Engineer: A loop glutamate of the target reaches between the heavy and light chains of our starting antibody Fv and touches both. The target is the flagellar assembly factor FliW from Clostridium botulinum.

Its sequence is: MKLNTKYHGCIEYEEKDVIYFQKGIPGFEELNKFIIFPVEDNEVFLVFHSIENEDIGIIVTSPFNIENNYEIQLEEEQITNLKLQDEKDALVLNTVTLDSDIDKITVNLRAPIIINIKEKIGEQIIINSDKYKVKHSLFKEEA

The starting design is: VH: QVQLVQSGAEVKKPGASVKVSCKAFGYTSGFVYMHWVRQAPGQGLEWVGWIYIGPSITNYAQKFQGRVTMTRDTSISTAYMELSRLRSDDTAVYYCARGDNLQATFSIWGQGTMVTVSS VL: DIQMTQSPSSVSASVGDRVTIACRASESVLFFLNWYQQRPGKAPQLLIYAAKNLASGVPSRFSGSGSGTDFTLTINSLQPEDFATYYCQQGYISPYTFGGGTKLEIK

Analyst: That is Glu43. Numbering runs sequentially along each chain, not by an antibody scheme. Antibody residues are marked heavy or light, and unmarked ones belong to FliW. All the structures and binding outcomes here come from computation, and none is measured.

Engineer: With the start as the baseline, what do heavy Y33E, W50H and P55F do?

Analyst: They bring a large predicted loss. In the baseline, heavy Tyr33 and heavy Trp50 rest against Pro38, while heavy Pro55 fits among Ile11, Tyr13, Asp17 and Ile35. The candidate cannot be placed reliably, so its contacts cannot tell us which mutation is responsible.

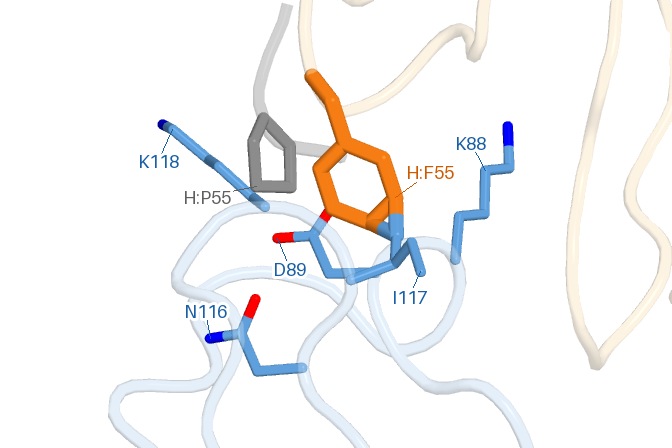
Heavy P55F, with the old binder overlaid on the new pose near Lys88, Asp89 and Ile117, shows the old side chain in gray, the new in orange and target residues in blue. Only one of the repeated predictions is pictured each time, with dashes for its possible hydrogen bonds; the discussion ignores those that don't recur across predictions.

Engineer: What about heavy H35R, Y52L and P55L?

Analyst: That candidate scores far below the baseline. Heavy Arg35 turns a hydrogen bond with Glu43 into a salt bridge, and heavy Leu55 meets Asp17 and Phe37. But heavy Tyr52 lies along Ile36, Phe37 and Pro38 and hydrogen-bonds to that strand's backbone, whereas leucine keeps only Pro38. Losing this grip may contribute.

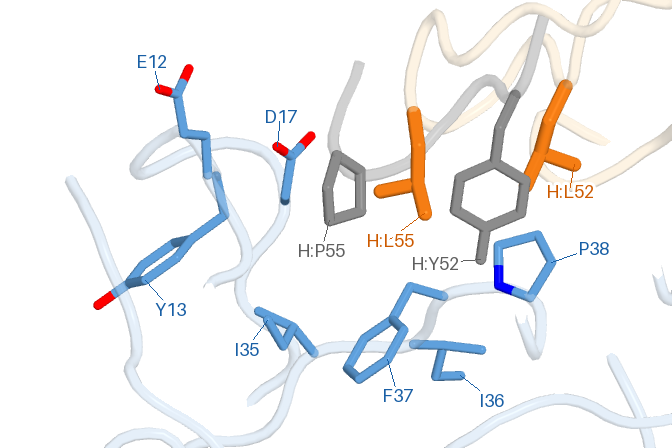
Heavy P55L and Y52L appear beside Asp17, Ile36, Phe37 and Pro38.

Engineer: How do light Y92F, I93R and S94T fare in CDR-L3?

Analyst: Predicted binding is improved, and all three enter the baseline. Light Thr94 keeps the backbone hydrogen bond to Asp41, while light Phe92 and light Arg93 only graze that loop. Light Tyr96 gains a bond to Glu43 as heavy Ala104 loses one. Arginine may suit the acidic surroundings, but no single cause stands out.

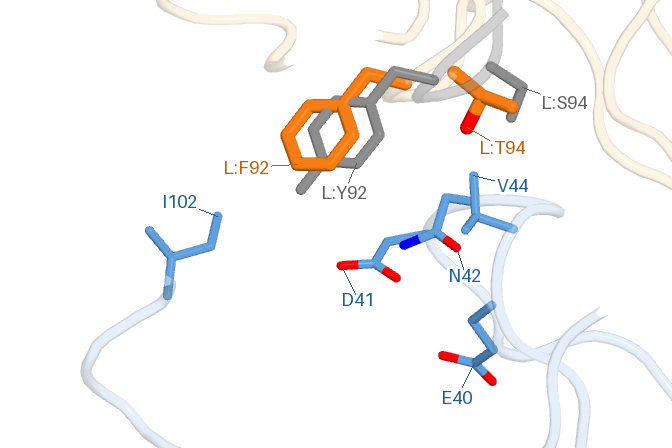
Light Y92F and S94T are shown with Asp41, Asn42 and Val44.

Engineer: And heavy Y27D, Y33K and H35K in CDR-H1?

Analyst: They are inferior by the score. Heavy Tyr27 loses its packing against Lys88 and Lys118, and the aspartate sits near Asp89, where repulsion is plausible. Heavy Lys33 bonds to the Glu43 backbone and heavy Lys35 pairs with its charge, apparently without making up the difference.

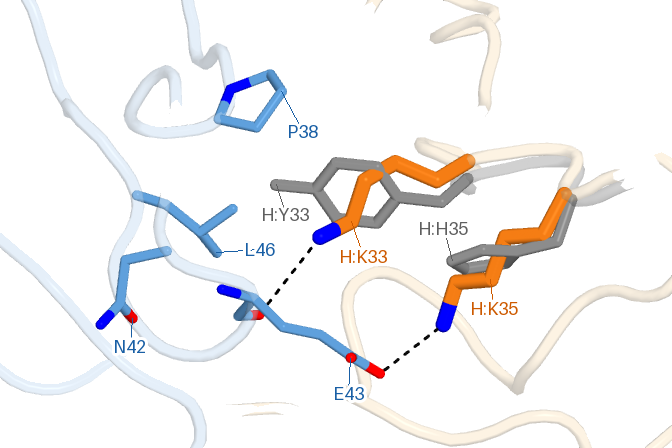
Heavy Y33K and H35K are drawn with Pro38, Glu43 and Leu46.

Engineer: What comes of heavy T105A with light G91F and R93I?

Analyst: Predicted binding is essentially unchanged, so the baseline stays. Light Phe91 settles against Val44 and light Ile93 against Asp41, while heavy Ala105 gives up a faint touch on Glu43. The added packing brings no clear net benefit.

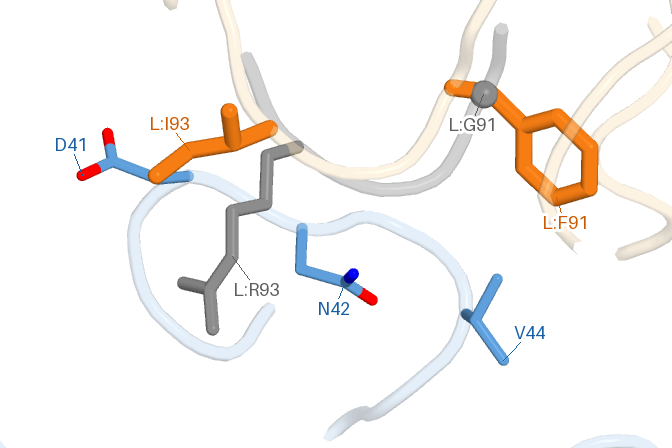
Light G91F and R93I appear with Asp41, Asn42 and Val44.

Engineer: Suppose heavy G30T is paired with light F92Y.

Analyst: That gives a predicted gain, and both are carried forward. Heavy Thr30 brushes Lys120, where glycine has no lasting contact, and light Tyr92 just reaches Ile102. In the framework, heavy Thr74 gains a hydrogen bond to Lys16, and heavy Arg72 no longer sits close to that like charge. The direct contacts are faint, so the benefit may be indirect.

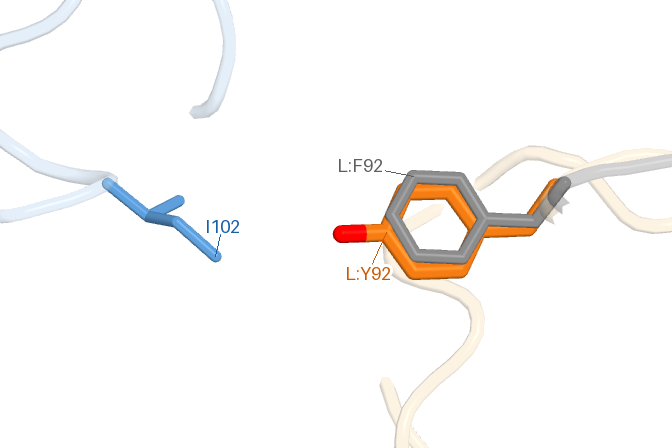
Light F92Y is shown with Ile102.

Engineer: What happens with heavy F31Q and light Y49F?

Analyst: Predicted binding is reduced. Heavy Phe31 occupies a largely hydrophobic patch formed by Ile19, Ile36, Leu91, Ile115, Ile117 and Lys120, and the polar glutamine retains only Leu91. Light position 49 skims Phe64 and Asn68 with either ring, which makes the heavy mutation the likelier cause.

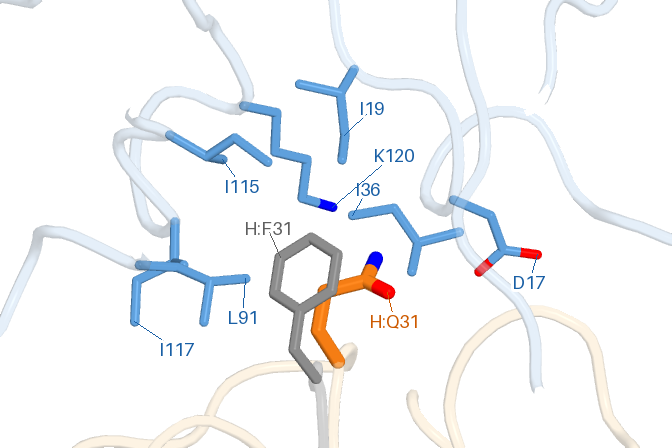
Heavy F31Q is drawn among Ile19, Ile36, Leu91, Ile117 and Lys120.

Engineer: How about heavy P55L with light L30F and R93I?

Analyst: It scores about level with the baseline and is not kept. Heavy Leu55 holds Asp17 but lets go of Tyr13. Light Phe30 covers Ile102 and Phe139 as leucine does, and light Ile93 still lies against Asp41, without the salt bridge that arginine makes in this baseline.

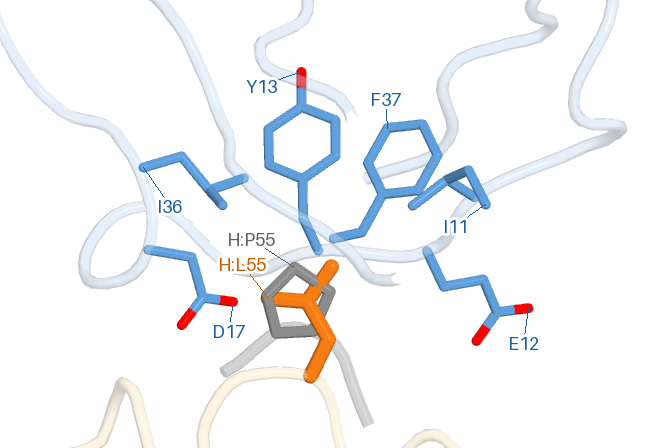
Heavy P55L appears with Tyr13, Asp17 and Phe37.

Engineer: And light L30F and R93I on their own?

Analyst: Again there is no clear predicted change, and the baseline stands. The contacts with Ile102 and Phe139 persist, and the Asp41 salt bridge goes. Since only heavy P55L separates this candidate from the previous one, that mutation looks roughly neutral here.

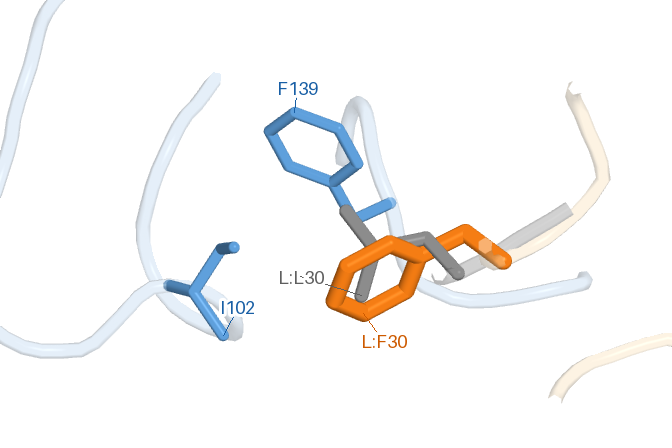
Light L30F is shown beside Ile102 and Phe139.

Engineer: Where do light N53Y and R93M land?

Analyst: Slightly below the baseline by the score. In CDR-L2, light Asn53 hydrogen-bonds to Asn68; tyrosine stays against that residue but bonds to the Ile66 backbone instead. Light Met93 touches Asp41 but cannot pair with its charge. Either exchange could carry the small cost.

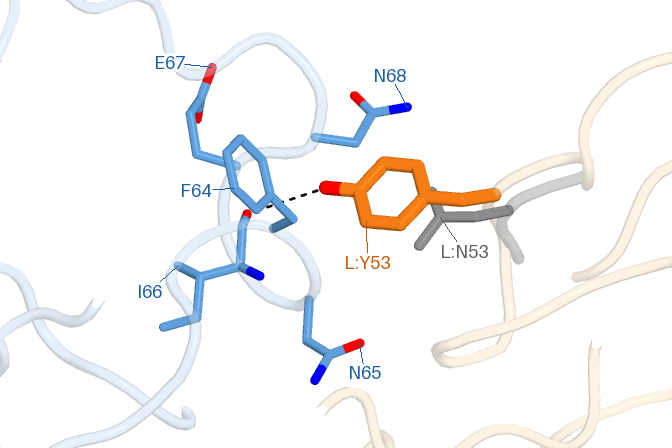
Light N53Y is drawn with Asn65, Ile66 and Asn68.

Engineer: Take heavy P55L with light R93I and T94S.

Analyst: The result is a predicted loss. Heavy Leu55 meets Tyr13, Asp17 and Phe37, while light Ile93 hardly reaches Asp41. Light Ser94 keeps the backbone pairing with Asp41 but lacks threonine's packing and additional hydrogen bond. The other two mutations are tolerated in an earlier candidate, which suggests that threonine's methyl group helps seat this loop.

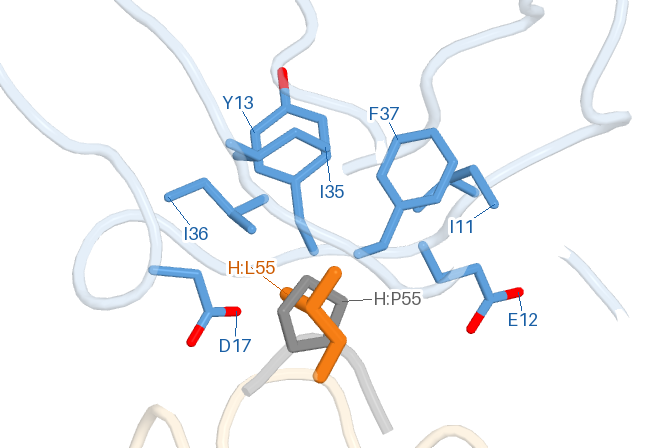
Heavy P55L is shown near Tyr13, Asp17, Ile35 and Phe37.

Engineer: What do heavy Y33K and light Y92F give?

Analyst: Reduced predicted binding. Heavy Lys33 forms a salt bridge with Glu43 and stays on Pro38, but loses the tyrosine's contact with Leu46. Light Phe92 adds a backbone hydrogen bond to Asn42. Stripping water from a charge beside nonpolar residues may cost more than the salt bridge returns, though the mutations are not separated.

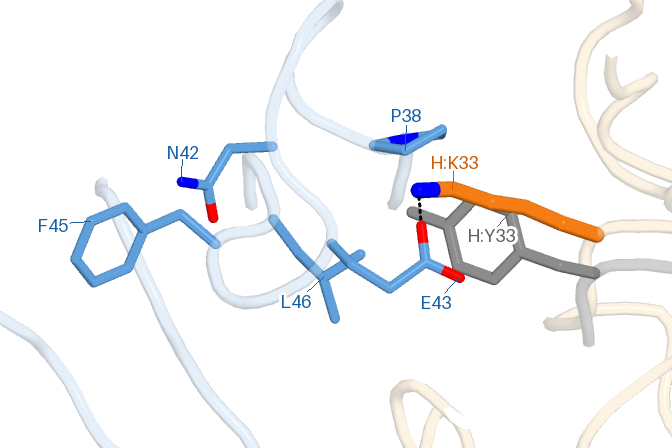
Heavy Y33K appears with Pro38, Glu43 and Leu46.

Engineer: Consider heavy Y27H and A104K with light Y92H.

Analyst: This candidate is inferior by the score. Heavy Tyr27 hydrogen-bonds to Asp89 and the Lys88 backbone and leans on Ile117 and Lys118, whereas the shorter histidine makes only glancing contact. Heavy Lys104 trades a bond with Asn65 for one to the Asn42 backbone, and light His92 bonds to Glu43. These new bonds seem not to offset what is lost.

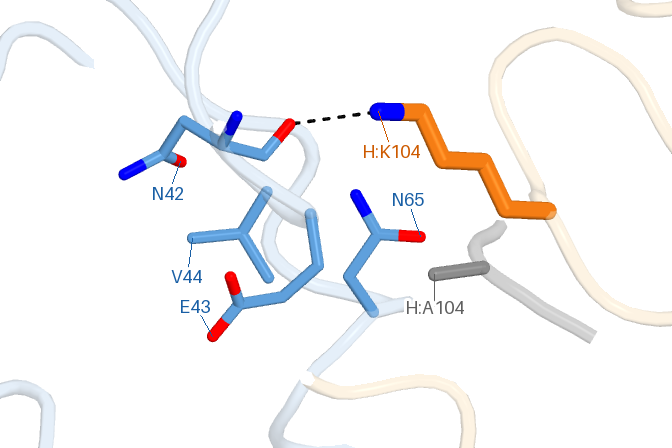
Heavy A104K is drawn with Asn42, Glu43 and Asn65.

Engineer: How does heavy S29F do alongside light F31A?

Analyst: The pair scores below the baseline. Neither new side chain keeps a stable contact. Light Ala31 lacks the ring that rests on Phe139, and on the other side of the interface heavy Phe31 slips off Ile36 and Leu91. Weaker hydrophobic packing at either site could explain it.

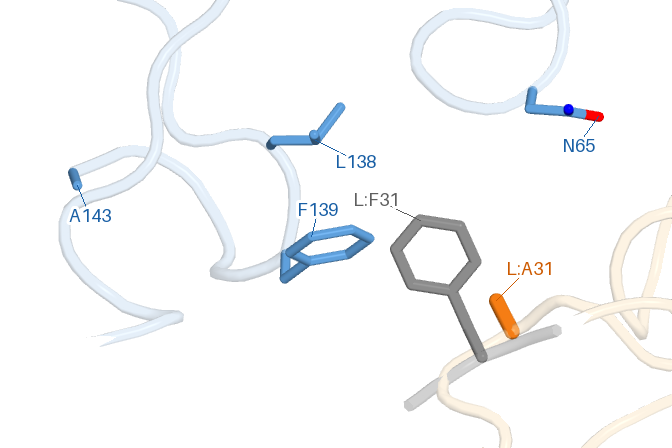
Light F31A is shown with Asn65, Leu138 and Phe139.

Engineer: What about heavy P55N with light T94S?

Analyst: Predicted binding is sharply reduced. In the baseline, heavy Pro55 sits against Tyr13 and Asp17 and light Thr94 holds Asp41, but the candidate has no trustworthy placement to compare. Light T94S accompanies a smaller loss earlier, so asparagine may suit heavy position 55 poorly.

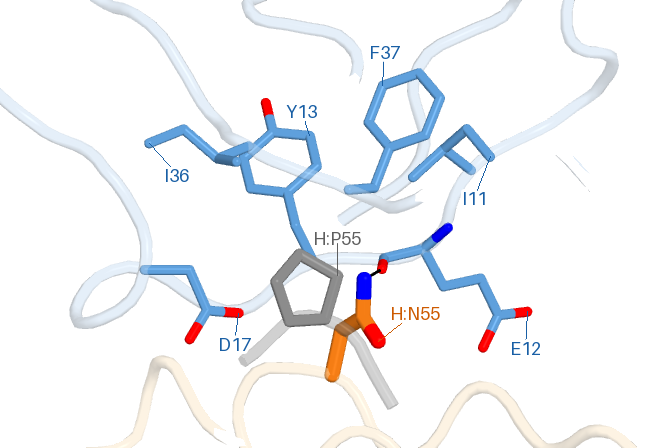
Heavy P55N appears with Ile11, Tyr13 and Asp17.

Engineer: And heavy P55L with light L30F and Y96L?

Analyst: That is superior by the score and becomes the baseline. Heavy Leu55 and light Phe30 keep their predecessors' partners. Light Leu96 gives up tyrosine's hydrogen bonds to Glu43, which also leaves heavy His35 and bonds to heavy Trp50, while heavy Asn101 gains contact with Phe64. The smaller side chain may let the interface resettle. Still, the earlier level candidate with the other two mutations also lacks light Arg93, so light Y96L is not isolated.

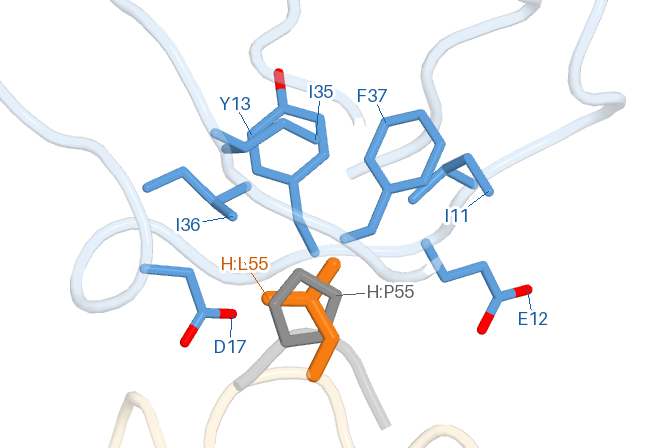
Heavy P55L is drawn beside Ile11, Tyr13, Asp17 and Phe37.

Engineer: What do light A50L and K52N do in CDR-L2?

Analyst: They leave predicted binding about the same and are not adopted. Light Leu50 rests on Asn65 just as alanine does, and light position 52 has no regular partner with either side chain.

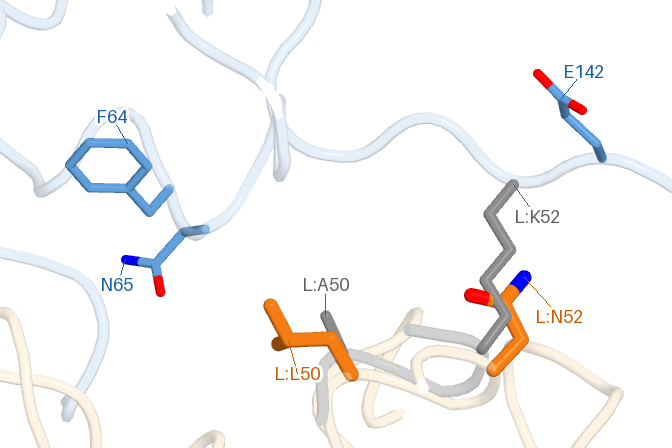
Light A50L and K52N are shown with Phe64, Asn65 and Glu142.

Engineer: How about heavy Y33L with light K52Y?

Analyst: The score hardly moves, and the baseline holds. Heavy Leu33 only brushes Pro38 and Glu43, where tyrosine lies against Pro38 and Leu46, and light Tyr52 just reaches Glu141. Every candidate with a charge at heavy position 33 loses ground, so staying uncharged may matter more there than having a ring.

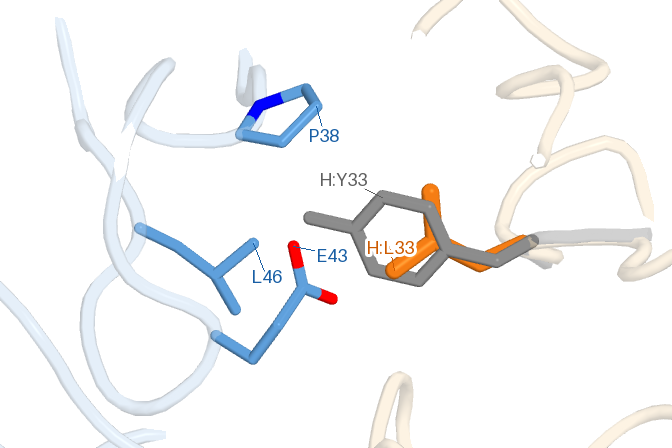
Heavy Y33L appears beside Pro38, Glu43 and Leu46.

Engineer: And light F30Y, F32S and G91H?

Analyst: There is neither a clear predicted gain nor a loss, so they are left out. Light Tyr30 keeps Ile102 and Phe139. Light Ser32 surrenders most of the ring's contact with Val44, Asn65 and Phe139, while light His91 moves against Glu43. The effects may cancel, but the contacts do not settle that.

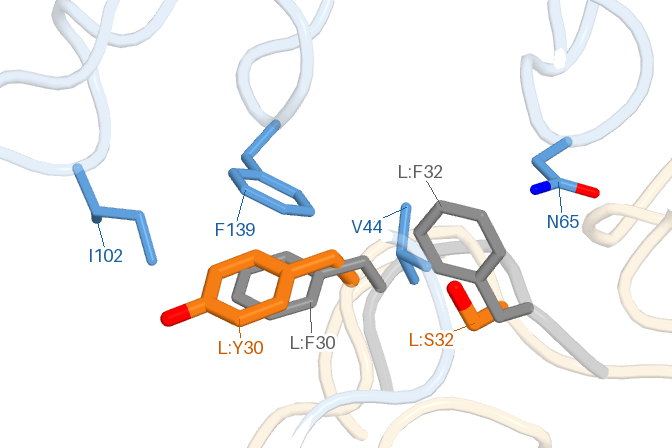
Light F30Y and F32S are drawn with Val44, Asn65, Ile102 and Phe139.

Engineer: Which design comes out best overall?

Analyst: The one carrying heavy G30T and P55L with light L30F, I93R, S94T and Y96L. It scores far above the start, and its interface is predicted with confidence.

Its sequence is: VH: QVQLVQSGAEVKKPGASVKVSCKAFGYTSTFVYMHWVRQAPGQGLEWVGWIYIGLSITNYAQKFQGRVTMTRDTSISTAYMELSRLRSDDTAVYYCARGDNLQATFSIWGQGTMVTVSS VL: DIQMTQSPSSVSASVGDRVTIACRASESVFFFLNWYQQRPGKAPQLLIYAAKNLASGVPSRFSGSGSGTDFTLTINSLQPEDFATYYCQQGYRTPLTFGGGTKLEIK

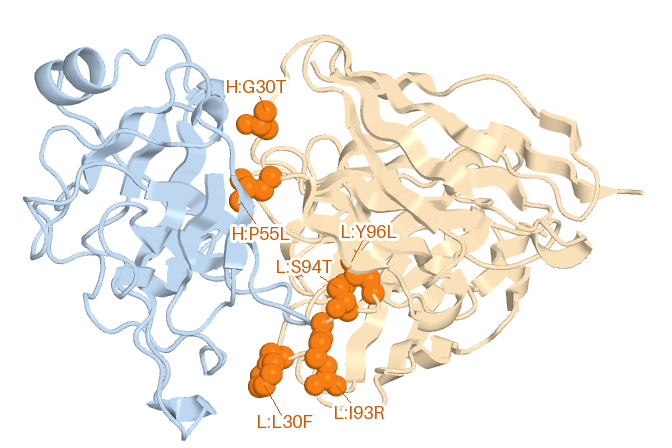
The whole final complex shows the target in pale blue and the binder in pale orange, with side chains that differ from the start as orange spheres.

Engineer: So what does FliW want from a binder?

Analyst: The predictions favor aromatic side chains spread across the site: heavy Phe31 in the patch around Ile36 and Leu91, heavy Tyr27 by Lys88, and heavy Tyr52 along the strand from Ile36 to Pro38. Both tyrosines combine packing with a hydrogen bond to the target's backbone. On the light chain, they favor keeping light Phe31, with leucine or an aromatic at light position 30 against Ile102 and Phe139.

At the acidic loop, they favor threonine over serine at light position 94, and the best design pairs light Leu96 with a hydrogen bond from heavy Trp50 to Glu43. Heavy position 33 accepts tyrosine or leucine, and heavy position 55 proline or leucine.

They lean against charge at heavy position 33, polar replacements at heavy positions 31 and 55, and shorter side chains at heavy positions 27 and 52. Every candidate that adds a salt bridge to Glu43 scores lower, so charge pairing alone is a poor guide here. Because the mutations come in groups, each of these preferences remains an inference.